The starting design was an antibody Fv, a pair of heavy-chain and light-chain variable domains, modelled against a YbaB/EbfC DNA-binding family protein from Rhodococcus. Every structure and binding effect described here was computed, not measured.

Target: MSASDQRVTEIVESVRTRLGALQDCVAALGVVSGTATSPDGLVRAEVDGNGALTGLWLAEALRGHHTRDVTASILATAHEAARVAAAERARLLGELRGALG

Starting design: VH: EVQLQESGPSLVKPSQTLSLTCSVTGDSVTRQLLSWIRKFPGNKLEYMGYIDPFGTTYYHPSLKSRISITRDTSKNQHYLQLSSVTTEDTATYYCANLGFDYWGEGTLVTVSA VL: DIVLTQSPATLSVTPGDSVSLSCRASQSISSNLHWYQQKSHESPRLLIKYADELESGIPSRFSGSGSGTDFTLSINSVETEDFGMYFCQQIIRWPVTFGGGTKLEIK

Computed backbone of the complex, before any changes:
Amino acid sequence: MSASDQRVTEIVESVRTRLGALQDCVAALGVVSGTATSPDGLVRAEVDGNGALTGLWLAEALRGHHTRDVTASILATAHEAARVAAAERARLLGELRGALG
Amino acid sequence: EVQLQESGPSLVKPSQTLSLTCSVTGDSVTRQLLSWIRKFPGNKLEYMGYIDPFGTTYYHPSLKSRISITRDTSKNQHYLQLSSVTTEDTATYYCANLGFDYWGEGTLVTVSA
Amino acid sequence: DIVLTQSPATLSVTPGDSVSLSCRASQSISSNLHWYQQKSHESPRLLIKYADELESGIPSRFSGSGSGTDFTLSINSVETEDFGMYFCQQIIRWPVTFGGGTKLEIK
Repeated sequence: MSASDQRVTEIVESVRTRLGALQDCVAALGVVSGTATSPDGLVRAEVDGNGALTGLWLAEALRGHHTRDVTASILATAHEAARVAAAERARLLGELRGALG
Repeated sequence: EVQLQESGPSLVKPSQTLSLTCSVTGDSVTRQLLSWIRKFPGNKLEYMGYIDPFGTTYYHPSLKSRISITRDTSKNQHYLQLSSVTTEDTATYYCANLGFDYWGEGTLVTVSA
Repeated sequence: DIVLTQSPATLSVTPGDSVSLSCRASQSISSNLHWYQQKSHESPRLLIKYADELESGIPSRFSGSGSGTDFTLSINSVETEDFGMYFCQQIIRWPVTFGGGTKLEIK
């Protein structure tokens, strides 16, 4: 086996290792989600990595609240879940950029 | 009835890390979610943050580089760590539940050389 | 963050006076505002929930009103045990924030 063949083998293995790390990051990006609970504990929301609402849970205690207060709480909680998901997505994109560099 | 109690050192040196524990006792409530609040000399309250049931933290923006809130649900304890403290971190530290109808007694932490 | 501005900073009154304390939010919080009393060397005490709901065990001389950005805590006929600090708090958005407080003191 020539020194040139050994050098090619080493380059191929290095590329395979970096591709594996990149594939792991891409897979993690595909399952990003975010969850949040309102400050009063009455609303819980879940979103996917694009910020789309995928879960919403409302406590029975909300029955005594005005509908505009419930609506404001739902919107604020969903927005917070989206912020959580966006922060995780940003972290993973930072890791991806590091692996490419 | 739920009871909350803060504990930790009353004196911390500048640049050190302040570490406090909030213990929950009383009825059969085993997974109480708690917030940390502090009161400065001069009577100003600052909400510091909390950790939700999913491990997601909510921190005051001015603190987010220095604060860590964690919990041990098996011990019914919540923990606050504040790194790189200065004399401006001197305050009475409280924990409170999500409804804010139960507050601990508070613990005064003084940061001085 | 939602900023809560309380006014006045200090209110000097004689027992028996009726007073109103103001809290203004930097953006609408609907009715998601709590009021607290804190006396010297005590923990904060919840007085009013969700702008106008009197907390159990709180005297009826306390009341709250307002929605959106402007909120008022009223004390009808102040008693000597009422002197101390009063704080508002919004509970709609993270991070939770408090007003700067109003000190109610004896004239």

Numbering runs sequentially along each chain, without an antibody numbering scheme. The light chain made most of the initial contacts. Its Tyr50 hydrogen-bonded to target Asp40, and its Trp94 and Val96 rested against Pro39 in the same target loop. Light-chain Ser30, Ser31 and Ile92 lay along a target helix, from Asp69 to Ala76. Heavy-chain Phe54, Thr56 and Tyr58 extended the footprint to target Ala36, Arg44, Glu80 and Val84.

The first mutation, light-chain Tyr50Asn, seemed to diminish predicted affinity. Besides bonding to target Asp40, the tyrosine had leaned on that residue and on target His65. Asparagine is polar too, but probably too short to do the same jobs. The design could not be placed reliably on the target, and the start remained the incumbent, the best design so far.

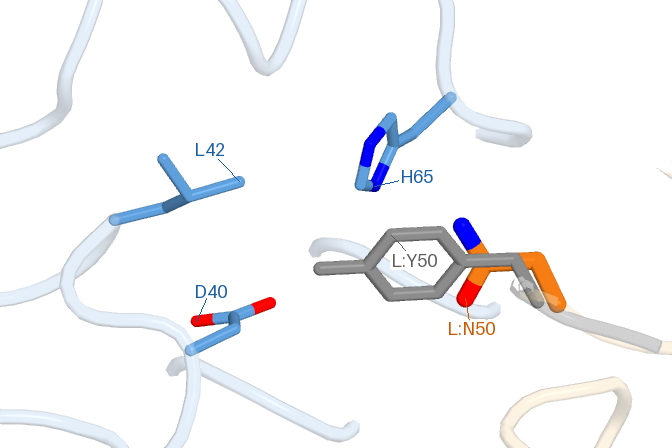
Light-chain Tyr50Asn, laid onto the earlier pose, with the old side chain in gray, the new one in orange, and target Asp40, Leu42 and His65 in blue. Throughout, dashed lines are the polar contacts of just the one model drawn; the description keeps to bonds found in a majority of the models.

Here's what light-chain Ser31Thr did to this binder: it lowered predicted affinity. Serine had made a backbone hydrogen bond to target Asp69. Threonine could in principle keep that bond, so its extra methyl group may have been awkward, but the modelled complex was too uncertain to tell.

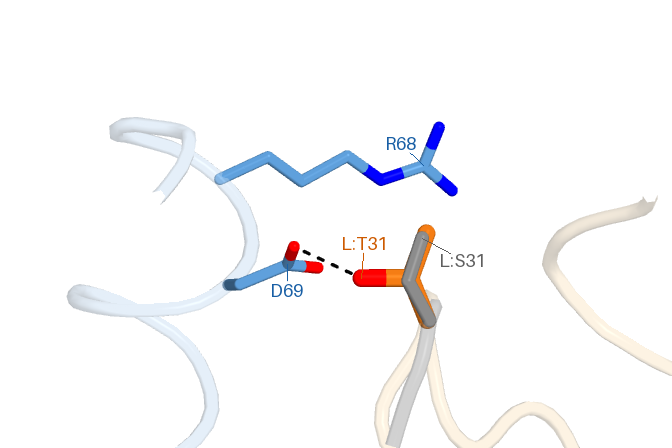
Light-chain Ser31Thr beside target Arg68 and Asp69.

Set against the incumbent, light-chain Ile92Ala underperformed in predicted binding. Isoleucine had covered Ala72, Ser73 and Ala76 on the target helix. No dependable binding mode emerged with alanine. A surface of such small residues plausibly needs a larger side chain reaching across from the binder.

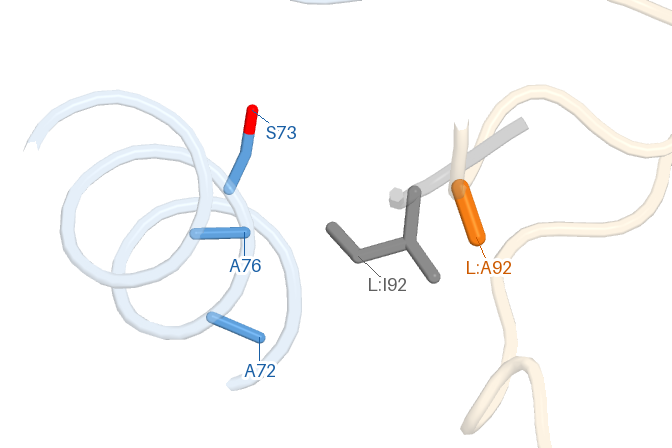
Light-chain Ile92Ala with target Ala72, Ser73 and Ala76.

The next design modelled was light-chain Tyr50Glu, and it appeared to impair binding. It gave up the ring that had touched target Asp40 and His65, and its own contacts stayed unresolved. A negative charge near the aspartate may have added repulsion to that loss.

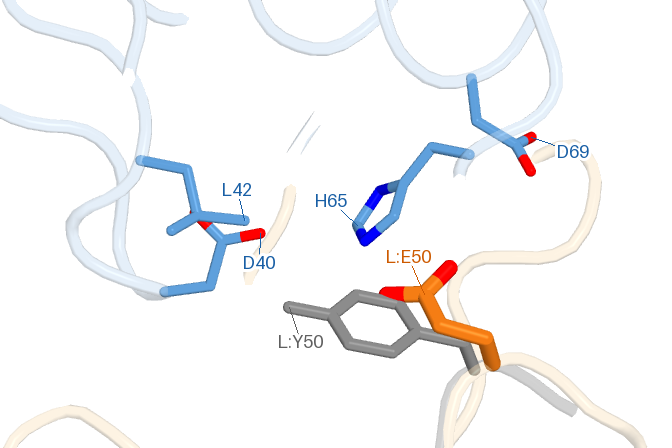
Light-chain Tyr50Glu, overlaid on the earlier pose, with target Asp40, Leu42, His65 and Asp69.

With heavy-chain Pro53Asn, predicted binding held about steady. Proline had only grazed target Thr37, and asparagine found no lasting partner. Next door, heavy-chain Asp52 gained a salt bridge to target Arg44, but this brought no clear net benefit, and the mutation was not kept.

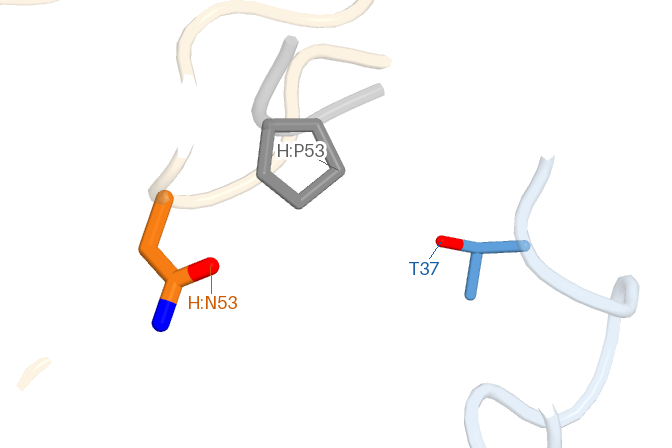
Heavy-chain Pro53Asn near target Thr37.

Light-chain Ser31Asp seemed to weaken computed affinity. Where serine had bonded through the backbone to target Asp69, the new design had no trustworthy placement. Two neighbouring acids could repel, although the setback with neutral threonine suggested that size or shape mattered here too.

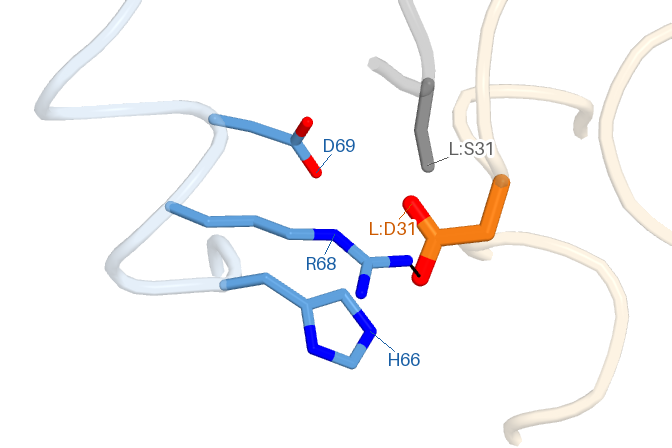
Light-chain Ser31Asp with target His66, Arg68 and Asp69.

What heavy-chain Phe100Tyr did was raise predicted affinity. Phenylalanine had only brushed target Pro39, whereas tyrosine hydrogen-bonded to its backbone. Proline's carbonyl is a natural acceptor for the added hydroxyl. That bond apparently outweighed losses in the light chain: Ser30's packing and Ser31's backbone bond with target Asp69, and Ile92's contact with target Ala76. This design became the incumbent.

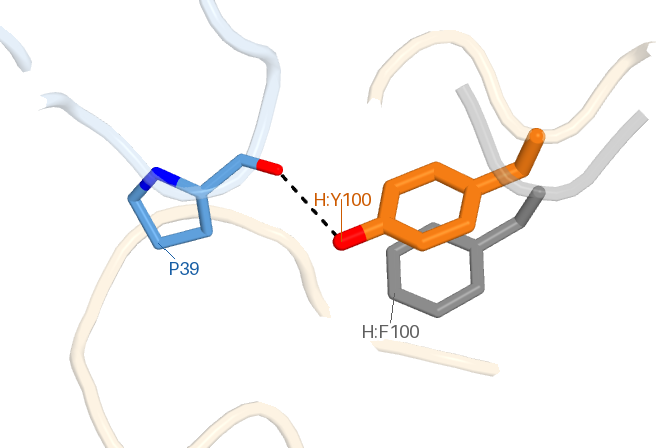
Heavy-chain Phe100Tyr beside target Pro39.

Compared with that new incumbent, light-chain Tyr50Leu fell far behind in predicted binding. Leucine offers hydrophobic bulk but cannot replace tyrosine's hydrogen bond to target Asp40. That was a likely contributor, though the complex did not settle into a convincing arrangement.

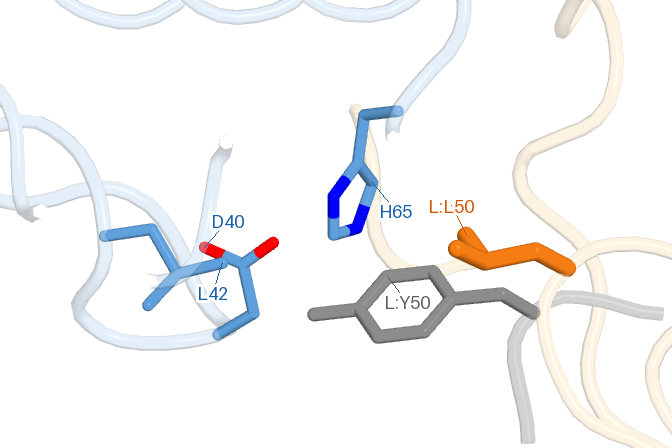
Light-chain Tyr50Leu with target Asp40, Leu42 and His65.

Light-chain Trp94Thr was modelled next and appeared to weaken binding. Tryptophan had spread over target Ser38, Pro39 and Glu80, while threonine made just a hydrogen bond to Glu80. Light-chain Ser31 and Ile92 recovered their earlier contacts, and light-chain Ser30 lost a hydrogen bond it had been making to target Asp69. A small polar group was apparently a poor trade for a broad ring spanning loop and helix.

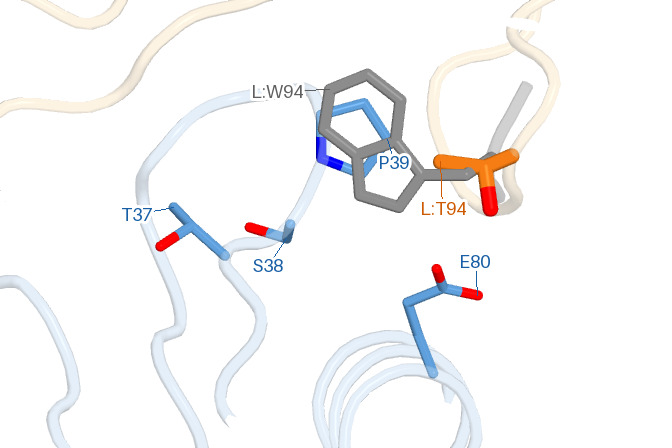
Light-chain Trp94Thr among target Thr37, Ser38, Pro39 and Glu80.

Introducing light-chain Ser30Arg gave much looser predicted binding. Serine had hydrogen-bonded to target Asp69, and although arginine can pair with an acid, the design found no reliable position on the target. The long side chain may not have fitted, but there were no dependable contacts to confirm this.

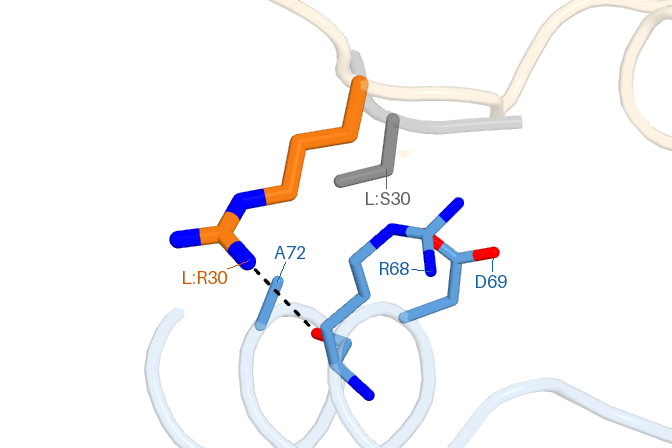
Light-chain Ser30Arg with target Arg68, Asp69 and Ala72.

Heavy-chain Leu98Phe seemed to cut predicted affinity sharply. Leucine had sat against target Gly41, which meant sitting against the loop's backbone. The new design's geometry was uncertain, but a larger, rigid ring could well have crowded that loop.

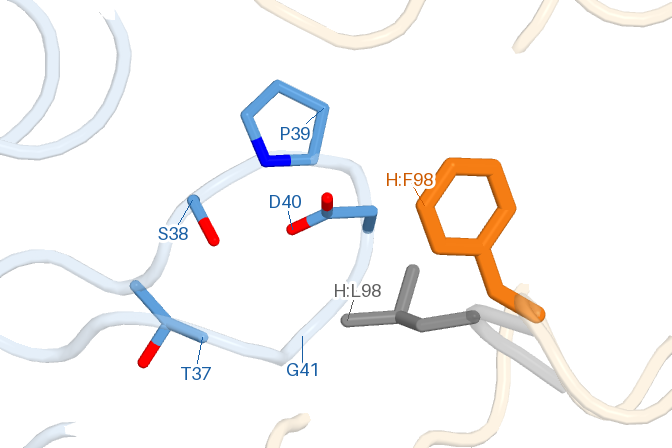
Heavy-chain Leu98Phe, superimposed on the earlier pose, with target Thr37 through Gly41.

Here's what heavy-chain Leu98Ser did: it raised predicted affinity. Serine gave up the contact with target Gly41 and only skimmed Pro39 and Asp40, so the gains lay elsewhere. Heavy-chain Leu33 now met target Pro39, and heavy-chain Thr56 hydrogen-bonded to target Arg44. Light-chain Ser31 regained its backbone bond to target Asp69 as light-chain Ser30 lost its own hydrogen bond there. A smaller residue may have let the loop seat better, which would also fit the phenylalanine result. This design, retaining heavy-chain Tyr100, became the incumbent.

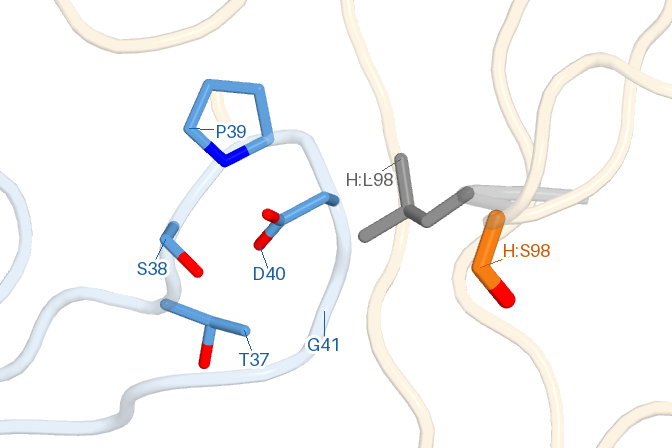
Heavy-chain Leu98Ser alongside target Thr37 through Gly41.

Tried on this background, light-chain Tyr50Leu underperformed the incumbent in computed binding. This time its contacts could be read: leucine kept tyrosine's contact with target His65 but lost the hydrogen bond to Asp40. Light-chain Ser30 bonded to target Asp69 again, apparently without making up the difference. Like the other replacements at this position, it suggested that tyrosine's combination of reach and hydroxyl mattered.

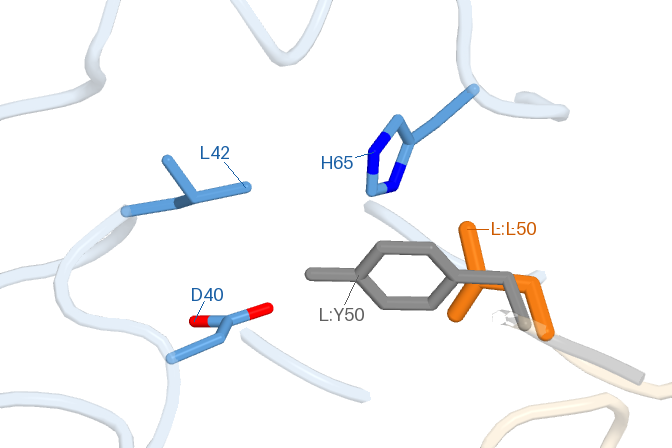
Light-chain Tyr50Leu near target Asp40, Leu42 and His65.

The modelled mutation in the following design was heavy-chain Leu33Gly, which appeared to impair binding. Leucine had lain against target Pro39 and Gly41, and glycine made no stable contact. The hydrogen bond to the backbone of target Thr37 passed from heavy-chain Tyr50 to light-chain Trp94. That tryptophan stopped packing against target Thr37 and Ala76, while light-chain Arg93 picked up the alanine. Removing the leucine probably took away a support for the target loop.

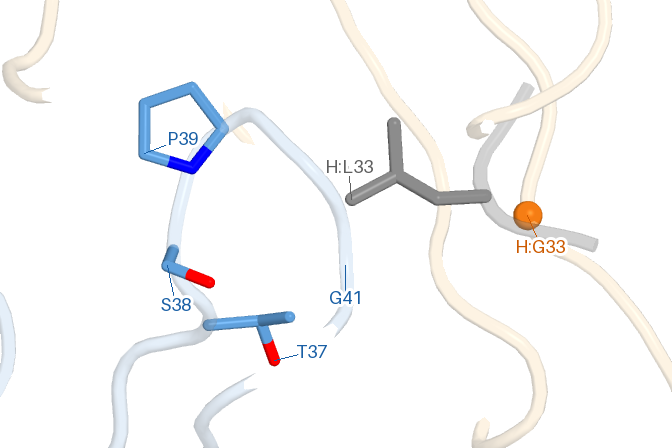
Heavy-chain Leu33Gly with target Thr37, Ser38, Pro39 and Gly41.

When light-chain Asn32Tyr was introduced, the prediction was tighter binding. Asparagine had scarcely reached target Asp69. Tyrosine hydrogen-bonded to that residue's backbone and rested against both it and target Ser73. The longer aromatic side chain seemed to fill unused space beside the helix, and the mutation was kept.

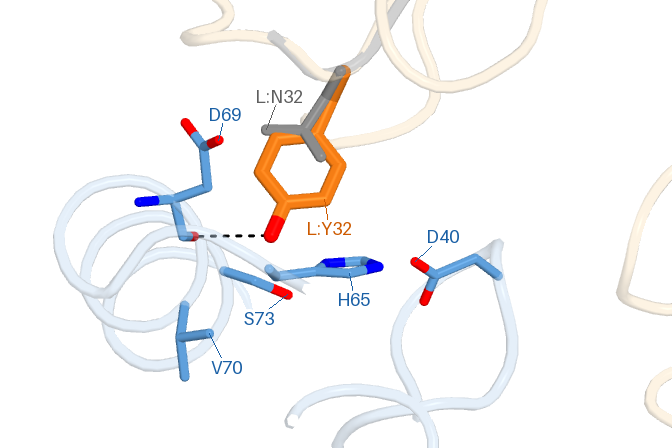
Light-chain Asn32Tyr with target Asp40, His65, Asp69, Val70 and Ser73.

That design was the best overall, combining heavy-chain Phe100Tyr and Leu98Ser with light-chain Asn32Tyr. It was predicted to bind far better than the start, and its interface was modelled with confidence.

Final design: VH: EVQLQESGPSLVKPSQTLSLTCSVTGDSVTRQLLSWIRKFPGNKLEYMGYIDPFGTTYYHPSLKSRISITRDTSKNQHYLQLSSVTTEDTATYYCANSGYDYWGEGTLVTVSA VL: DIVLTQSPATLSVTPGDSVSLSCRASQSISSYLHWYQQKSHESPRLLIKYADELESGIPSRFSGSGSGTDFTLSINSVETEDFGMYFCQQIIRWPVTFGGGTKLEIK

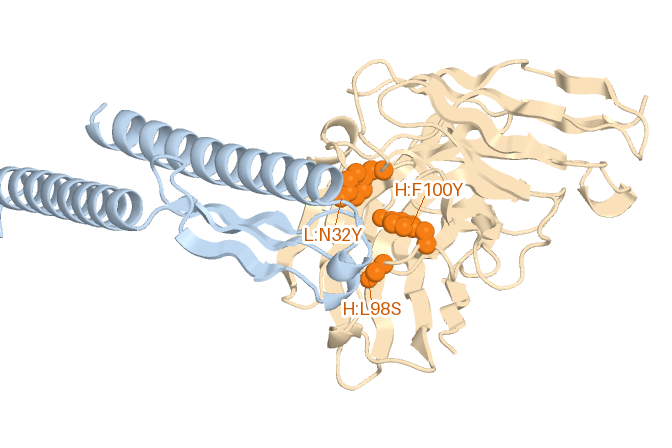
The whole final complex, with the target in pale blue, the binder in pale orange and the side chains that differ from the start as orange spheres.

The predictions favored a binder that held both the target's Ser38 to Gly41 loop and its helix from Asp69 to Glu80. Tyrosines that could both pack and hydrogen-bond suited these surfaces: heavy-chain Tyr100 at target Pro39, light-chain Tyr50 at target Asp40, and light-chain Tyr32 at target Asp69. Substantial hydrophobic side chains were preferred at heavy-chain Leu33 and light-chain Ile92 and Trp94. Heavy-chain Tyr50, Asp52, Phe54 and Thr56 engaged target Thr37 and Arg44, though those binder positions were never varied.

Elsewhere the predictions favored small residues, with serine beating the alternatives tried at heavy-chain position 98 and light-chain positions 30 and 31. They argued against adding bulk at those sites, placing acids beside target Asp40 or Asp69, replacing light-chain Tyr50, and trimming the hydrophobic side chains that covered target Pro39 and the helix.